# Mutating a nanobody against a cellobiose PTS IIB protein

An aspartate on one of the target's helices lay where two loops of the starting nanobody met, with an exposed strand nearby. The target was the IIB component of the cellobiose-specific PTS system from Thomasclavelia ramosa. All structures here were predicted, and each change in binding is a model's assessment of the interface, not a measurement.

Target: MDKIQQIIPKYKRKGFSKMKKIVLLWDTEIPSDFFVEKLIEESEKGSVKCEIQAYSIAEALENRIDADVVLLSPLICFEQIKIERLVRCPVDIIGIGAYALFDVKAILLKAFDAMRKKRI

Starting nanobody: QVQLQESGGGLVQAGGSLRLSCAASGRTSRTAAYGWFRQAPGKEREFVAAIRSRSGRAKYVDSVKGRFTISRDNSKNTVYLEMNSLKPEDTAVYYCGAQSWYTVELHREEKYDYWGQGTQVTVSS

Modelled complex:
């Protein structure tokens, strides 16, 4: 159970530790505070600190998104292109299996993988 | 931007009760948590209670458990601190704070992005 730890060393550089901002977008069933808390706790095991906001797609369409990565619930995957036009950061979709099982490690891996793919 | 304004402070006798209010305005839909902190003269600001914006889950410092209750009225964007069985040791300026991002540490004041001006609570014996 150390996939996060494997990714985090590749992502983290000595002398550079930056708080990563993750935004989760849901349709109407916004994730509980407990779920978001578990995501944060899991990220801190790997020495990379994250801050998370979770809100509805309606809120995202009305207000600016300030994030290093945006993850969409699989239930709103059809909104991906619309959100990509509104932000400068990567946008990806939470896998249905990770969503259904509340697999916080898989969700964090998706976020870090998306941020890594946009590095130039 | 979130603006916070506390009210409800005052003078009360030991054993008495007081309810503090914190009215939040501005972009409150993205607020992850609200907290109450207090600062007595000559002391550092200390954590009192916090509440998660969506779940309503609360945390308290041990010295106020069973006496204080934090709650939130989402329709009014207002956070309350109901203080019962007040003691002279509860005398302080009470500050309301807000966190914009979810973190595990509800009790750490540096995790709060916005603050009110404070309201004085004085408990006489």
């Amino acid at each position: 159970m150390d996939k996060i730890q494997q990714i985090i060393p590749k992502y983290k550089r000595k002398g550079f530790s930056k708080m990563k901002k993750i935004v989760l977008l849901w349709d109407t069933e916004i994730p509980s505070d407990f779920f978001v808390e578990k995501l944060i706790e899991e990220s801190e095991k790997g020495s990379v600190k994250c801050e998370i906001q979770a809100y509805s797609i309606a809120e995202a369409l009305e207000n600016r998104i300030d994030a290093d990565v945006v993850l969409l619930s699989p239930l709103i995957c059809f909104e991906q292109i619309k959100i990509e036009r509104l932000v400068r950061c990567p946008v990806d979709i939470i896998g249905i299996g990770a969503y259904a099982l509340f697999d916080v490690k898989a969700i964090l891996l998706k976020a870090f993988d998306a941020m890594r793919k946009k590095r130039i | 931007q979130v603006q916070l304004q506390e009210s409800g402070g005052g003078l009360v006798q030991a054993g008495g009760s007081l309810r503090l209010s914190c009215a939040a305005s501005g972009r409150t839909s993205r607020t992850a948590a609200y907290g109450w902190f207090r600062q007595a003269p000559g002391k550092e600001r200390e954590f009192v209670a916090a509440i998660r914006s969506r779940s309503g889950r609360a945390k308290y410092v041990d010295s106020v458990k069973g006496r204080f209750t934090i709650s939130r009225d989402n329709s009014k964007n207002t956070v309350y601190l109901e203080m019962n069985s007040l003691k002279p040791e509860d005398t302080a300026v009470y500050y309301c704070g807000a966190q914009s991002w979810y973190t595990v540490e509800l009790h750490r004041e540096e995790k709060y992005d916005y603050w009110g001006q404070g309201t004085q609570v004085t408990v006489s014996s």

Numbering runs sequentially along each chain, without an antibody scheme, and all mutations were in the nanobody. That aspartate, target D33, shared its helix with F34, V36, E37, I40, E41 and E44. The nanobody's CDR2 faced this helix, while CDR3 reached across to the strand at target C50 to Y55.

## R54T and K111R

In CDR2, R54 packed against target I30 and D33 and hydrogen-bonded to the A54 backbone. CDR3's K111 only grazed target M19. With both mutated, computed binding rose sharply, giving a new running best.

T54 hydrogen-bonded to target D33 and lay against F34, and R111 rested on M19. A short hydroxyl-bearing side chain may suit this spot, though either mutation could explain the gain, which came despite lost salt bridges to target E37.

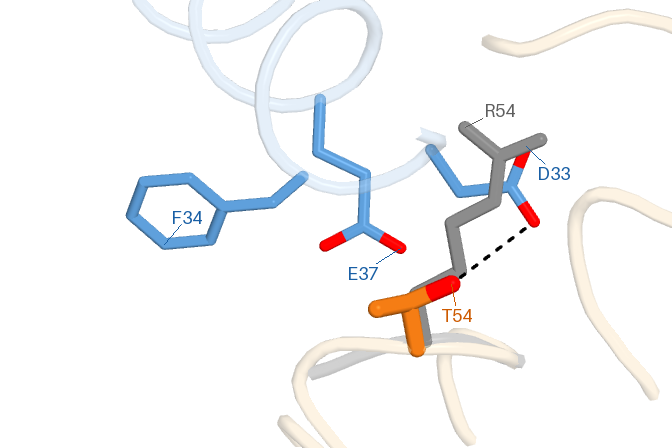
R54T near target D33, F34 and E37, with the old binder laid onto the new pose, the old side chain gray, the new orange and target residues blue. Only one of the repeated predictions is pictured each time, with dashes for its possible hydrogen bonds; some don't hold up in repeat predictions, and the text doesn't count them.

## S55D, Y102F and D113K

CDR2's S55 hydrogen-bonded to target E37. CDR3's Y102 lay between helix and strand, hydrogen-bonding to target D33 and pairing backbones with I52, while D113 had no steady partner. Computed binding fell steeply.

The model could not place this mutant reliably. An aspartate beside target E37 might be repelled, but the three mutations could not be separated.

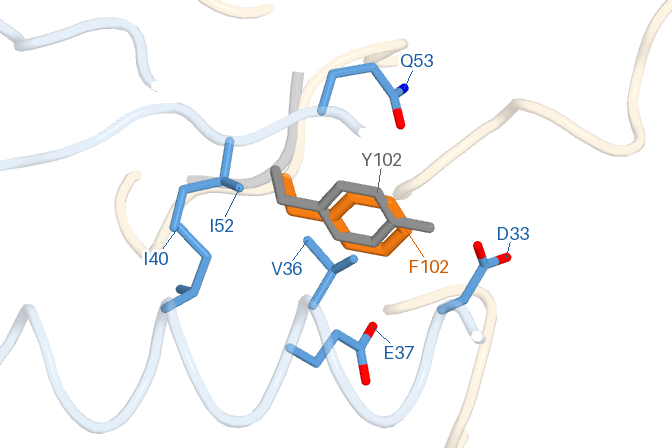
Y102F with target D33, V36, E37, I40 and I52.

## Y102F and E105Y

This mutant removed the hydroxyl from Y102, which bonded to target D33, and replaced CDR3's E105, which touched target M19. Computed binding went down.

The nanobody shifted: F102 moved to target Y55, E59 and N63, and Y105 to E51 and Q53. With the pose altered, neither side chain was tested in its original surroundings.

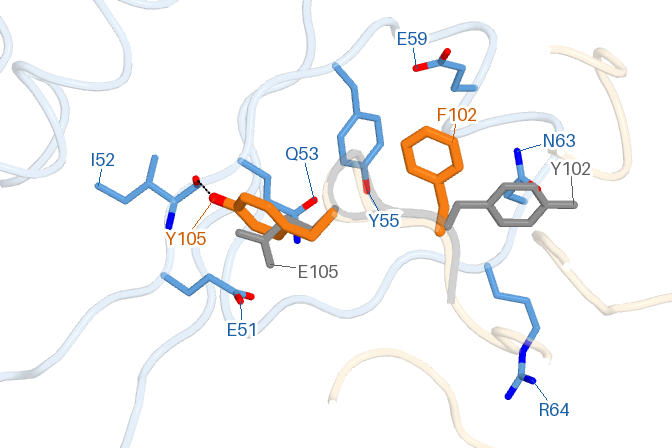
Y102F and E105Y with target E51, Q53, Y55 and E59, the old binder laid onto the new pose.

## R57K and S100F

CDR2's R57 formed a salt bridge with target E41, and CDR3's S100 hydrogen-bonded to target Q53. Computed binding went up, and this mutant became the running best.

K57 kept the salt bridge. F100 retained the backbone bond to target Q53 and added packing on Q53 and Y55, so its ring was the likelier contributor.

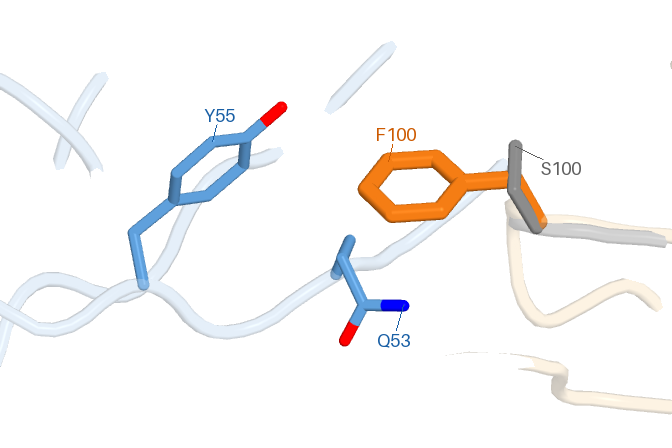
S100F with target Q53 and Y55.

## F100Q and V104R

F100 covered target Q53 and Y55, and farther along CDR3, V104 sat on target I40 and E44. Replacing them lowered computed binding.

Q100 hydrogen-bonded to target Y55 but lost the ring's packing, probably a poor trade. R104 touched the same residues as valine and gained no salt bridge.

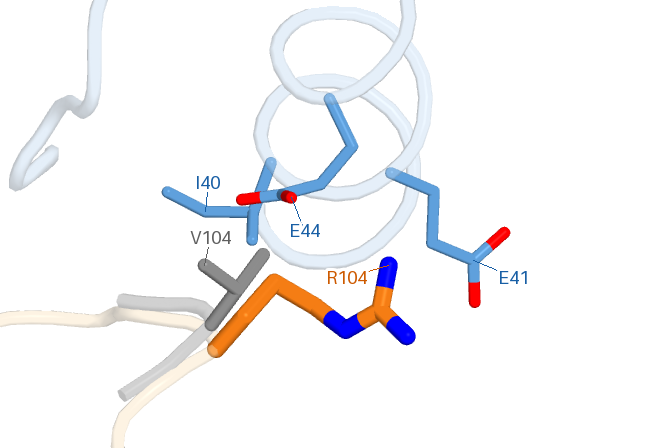
V104R with target I40, E41 and E44.

## E105Y and R108E

E105 touched target M19 and K49, forming a salt bridge with the lysine. CDR3's R108 had no lasting contact. The pair raised computed binding and joined the running best.

Y105 packed on both target residues, while E108 found no steady partner yet. A ring against methionine and lysine's hydrocarbon stem may have outweighed the lost salt bridge.

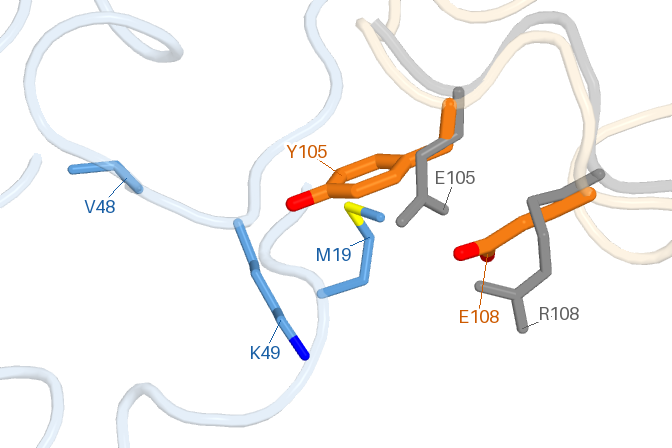
E105Y and R108E with target M19, V48 and K49.

## R27N and S29R

In CDR1, R27 formed a salt bridge with target E59, and S29 brushed target D33. Computed binding held about level, so the running best stayed.

Neither new residue made a steady contact, suggesting that R27's salt bridge contributed little.

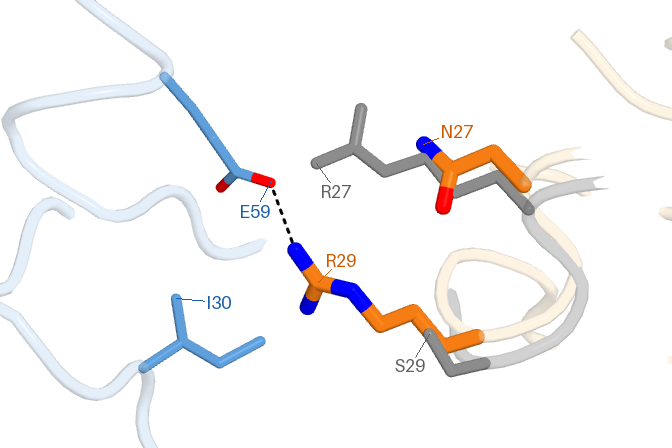
S29R and R27N with target I30 and E59.

## R30K and S53P

CDR1's R30 touched target I30, hydrogen-bonded to Q53 and the A54 backbone, and paired with E59. CDR2's S53 skimmed target E37. There was little change in computed binding, and neither mutation was kept.

K30 preserved the links to target A54 and E59, so either long, positive side chain appeared adequate. P53 stayed clear of the target.

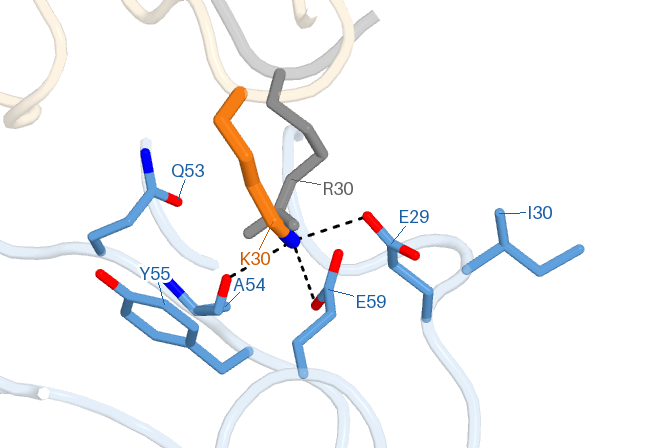
R30K with target I30, Q53, A54 and E59.

## T54Q and F100M

T54 hydrogen-bonded to target D33, and F100 lay on target Q53 and Y55. This mutant's computed binding dropped.

Q54 touched target D33 and F34 without the hydrogen bond, and M100 kept only its backbone bond. K57 also lost target E41. Any of these could have mattered, but greasiness alone did not reproduce the ring's contacts.

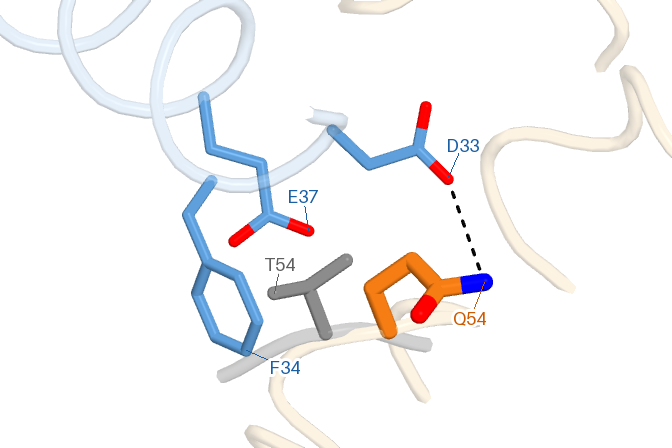
T54Q with target D33, F34 and E37.

## S29I, S53D and T103I

All three original residues made only glancing contacts: S29 with target D33, S53 with E37, and CDR3's T103 with M19, I40, C50 and E51. Computed binding plunged.

No dependable pose emerged. D53 may have been repelled by the acidic helix, or I103 crowded, but the contacts did not establish a cause.

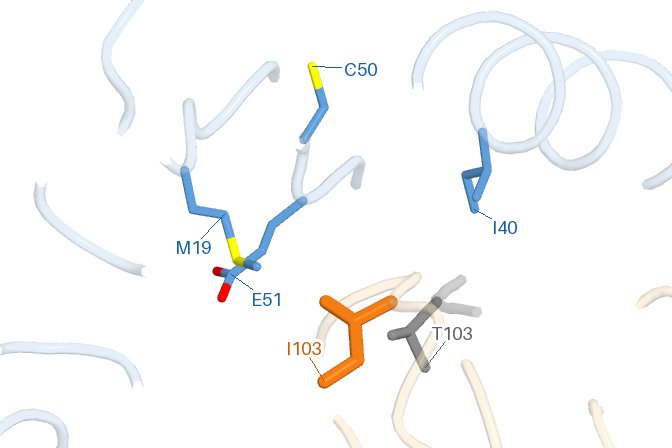
T103I with target M19, I40, C50 and E51.

## A58T, Y102F and L106E

A58 in CDR2 and L106 in CDR3 had no steady contacts. Y102 hydrogen-bonded to target D33 and packed on V36, I40, I52 and their neighbours. Up went computed binding, and all three mutations entered the running best.

This time F102 stayed put, keeping the packing and the backbone pairing with target I52, so the hydroxyl appeared dispensable here. T58 and E106 remained off the target, while the nanobody's R52 gained salt bridges to target E37 and E41. No single mutation could be credited.

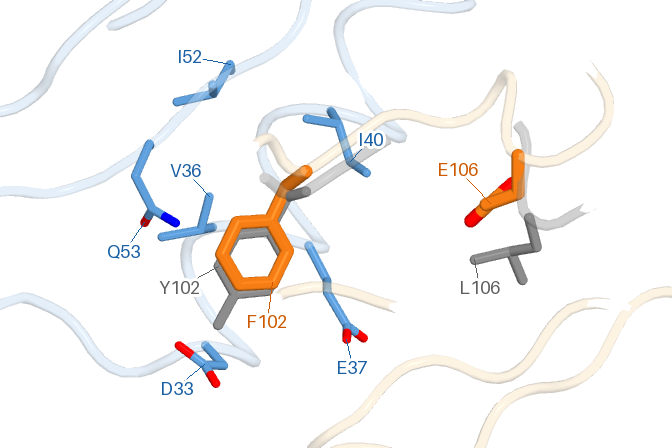
Y102F and L106E with target D33, V36, I40 and I52.

## F100S and Y105E

These mutations restored the starting residues where rings covered target Q53 and Y55, and M19 and K49. Computed binding declined.

S100 kept just its backbone bond, and E105 touched only target M19. A salt bridge that E108 had by then formed with target K49 also disappeared. The result fitted a benefit from one or both rings.

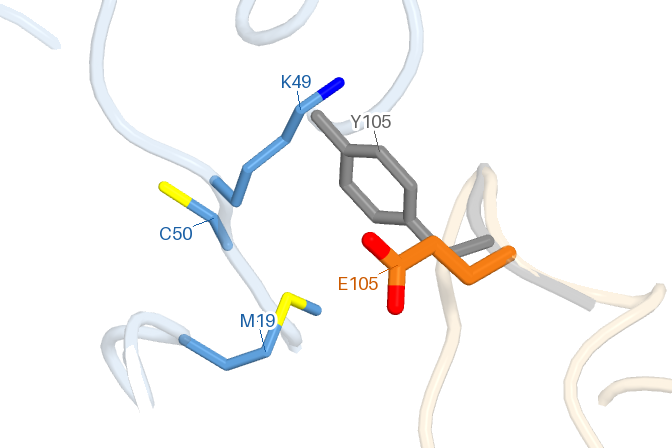
Y105E with target M19, K49 and C50.

## R30H and V104Y

R30 held target E59 and the A54 backbone, while V104 nestled against target I40, E41 and E44. A large fall in computed binding followed.

The mutant's placement was uncertain. Histidine is shorter than arginine and mostly neutral, and tyrosine might crowd the helix, so either could have been responsible.

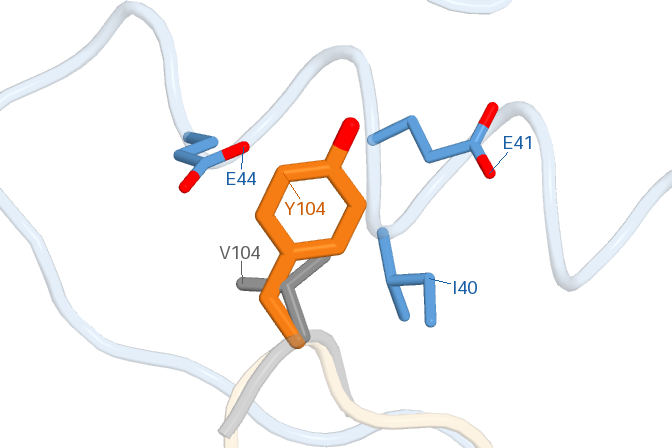
V104Y with target I40, E41 and E44, the mutant laid onto the earlier pose.

## S55L and Y105N

S55 touched target F34 and hydrogen-bonded to E37, and Y105 spanned target M19 and K49. Together, the mutations reduced computed binding.

L55 packed on target F34 and E37 but could not supply the hydrogen bond, and N105 no longer reached K49. Both losses plausibly contributed.

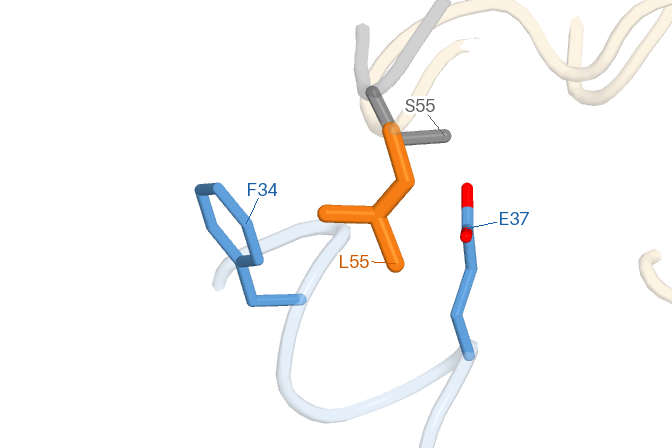
S55L with target F34 and E37.

## S55K and F102A

S55 bonded to target E37, and F102 filled the space between the target's helix and strand. Computed binding went down a long way.

A102 still paired backbones with target I52 but packed only on I40. K55 touched target F34 without forming a salt bridge, and T54 lost its bond to D33. Vacating the ring's space was probably the larger cost.

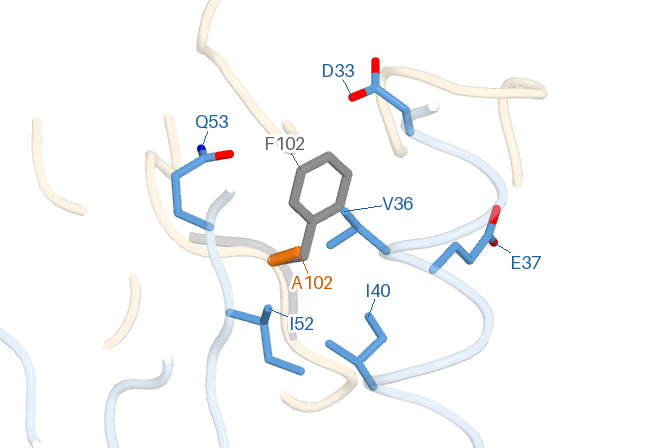
F102A with target D33, V36, E37, I40 and I52.

## S55T and E108L

S55 sat by target F34 and E37, and E108 paired with target K49. For this mutant, computed binding was far lower.

The nanobody adopted a different pose, with T55 at target E59 and L108 on I8 and Y11. An added methyl or a lost charge may have unsettled the original arrangement; the new contacts did not reveal which.

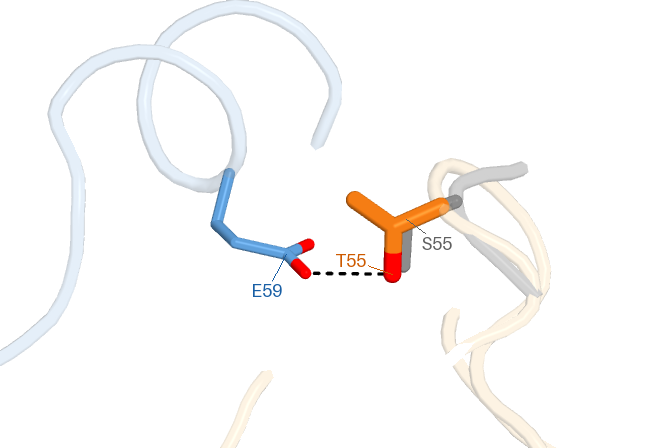
S55T with target E59, the old binder laid onto the new pose.

## What the target wants

The best design overall carried R54T, R57K, A58T, S100F, Y102F, E105Y, L106E, R108E and K111R. Its computed binding was far above the start, with a confidently predicted interface.

Final nanobody: QVQLQESGGGLVQAGGSLRLSCAASGRTSRTAAYGWFRQAPGKEREFVAAIRSTSGKTKYVDSVKGRFTISRDNSKNTVYLEMNSLKPEDTAVYYCGAQFWFTVYEHEEERYDYWGQGTQVTVSS

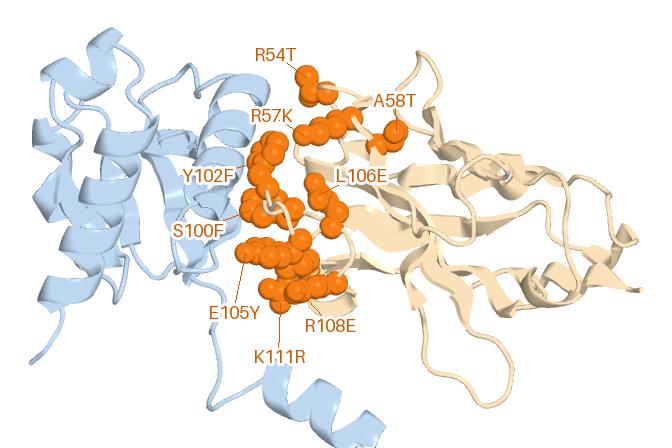
The final complex, with the target pale blue, the nanobody pale orange and side chains differing from the start as orange spheres.

The predictions favored an aromatic CDR3 bonded through its backbone to the target's strand. F100 covered target Q53 and Y55, F102 lay among V36, I40 and I52, and Y105 rested on M19 and K49. W101 packed on target K21, V23 and E51 to Q53, though it was never mutated. A compact V104 suited target I40.

Along the acidic helix, the favored design placed small hydroxyl-bearing residues at 54 and 55, for target D33 and E37, and positive ones at 52 and 57, for E37 and E41. At the edges, arginine or lysine at 30 met target E59, and E108 met K49.

The predictions argued against losing the rings at 100, 102 and 105, enlarging 104, replacing S55 or putting acids at 53 or 55. Because mutations always came in groups, each of these preferences remains an inference.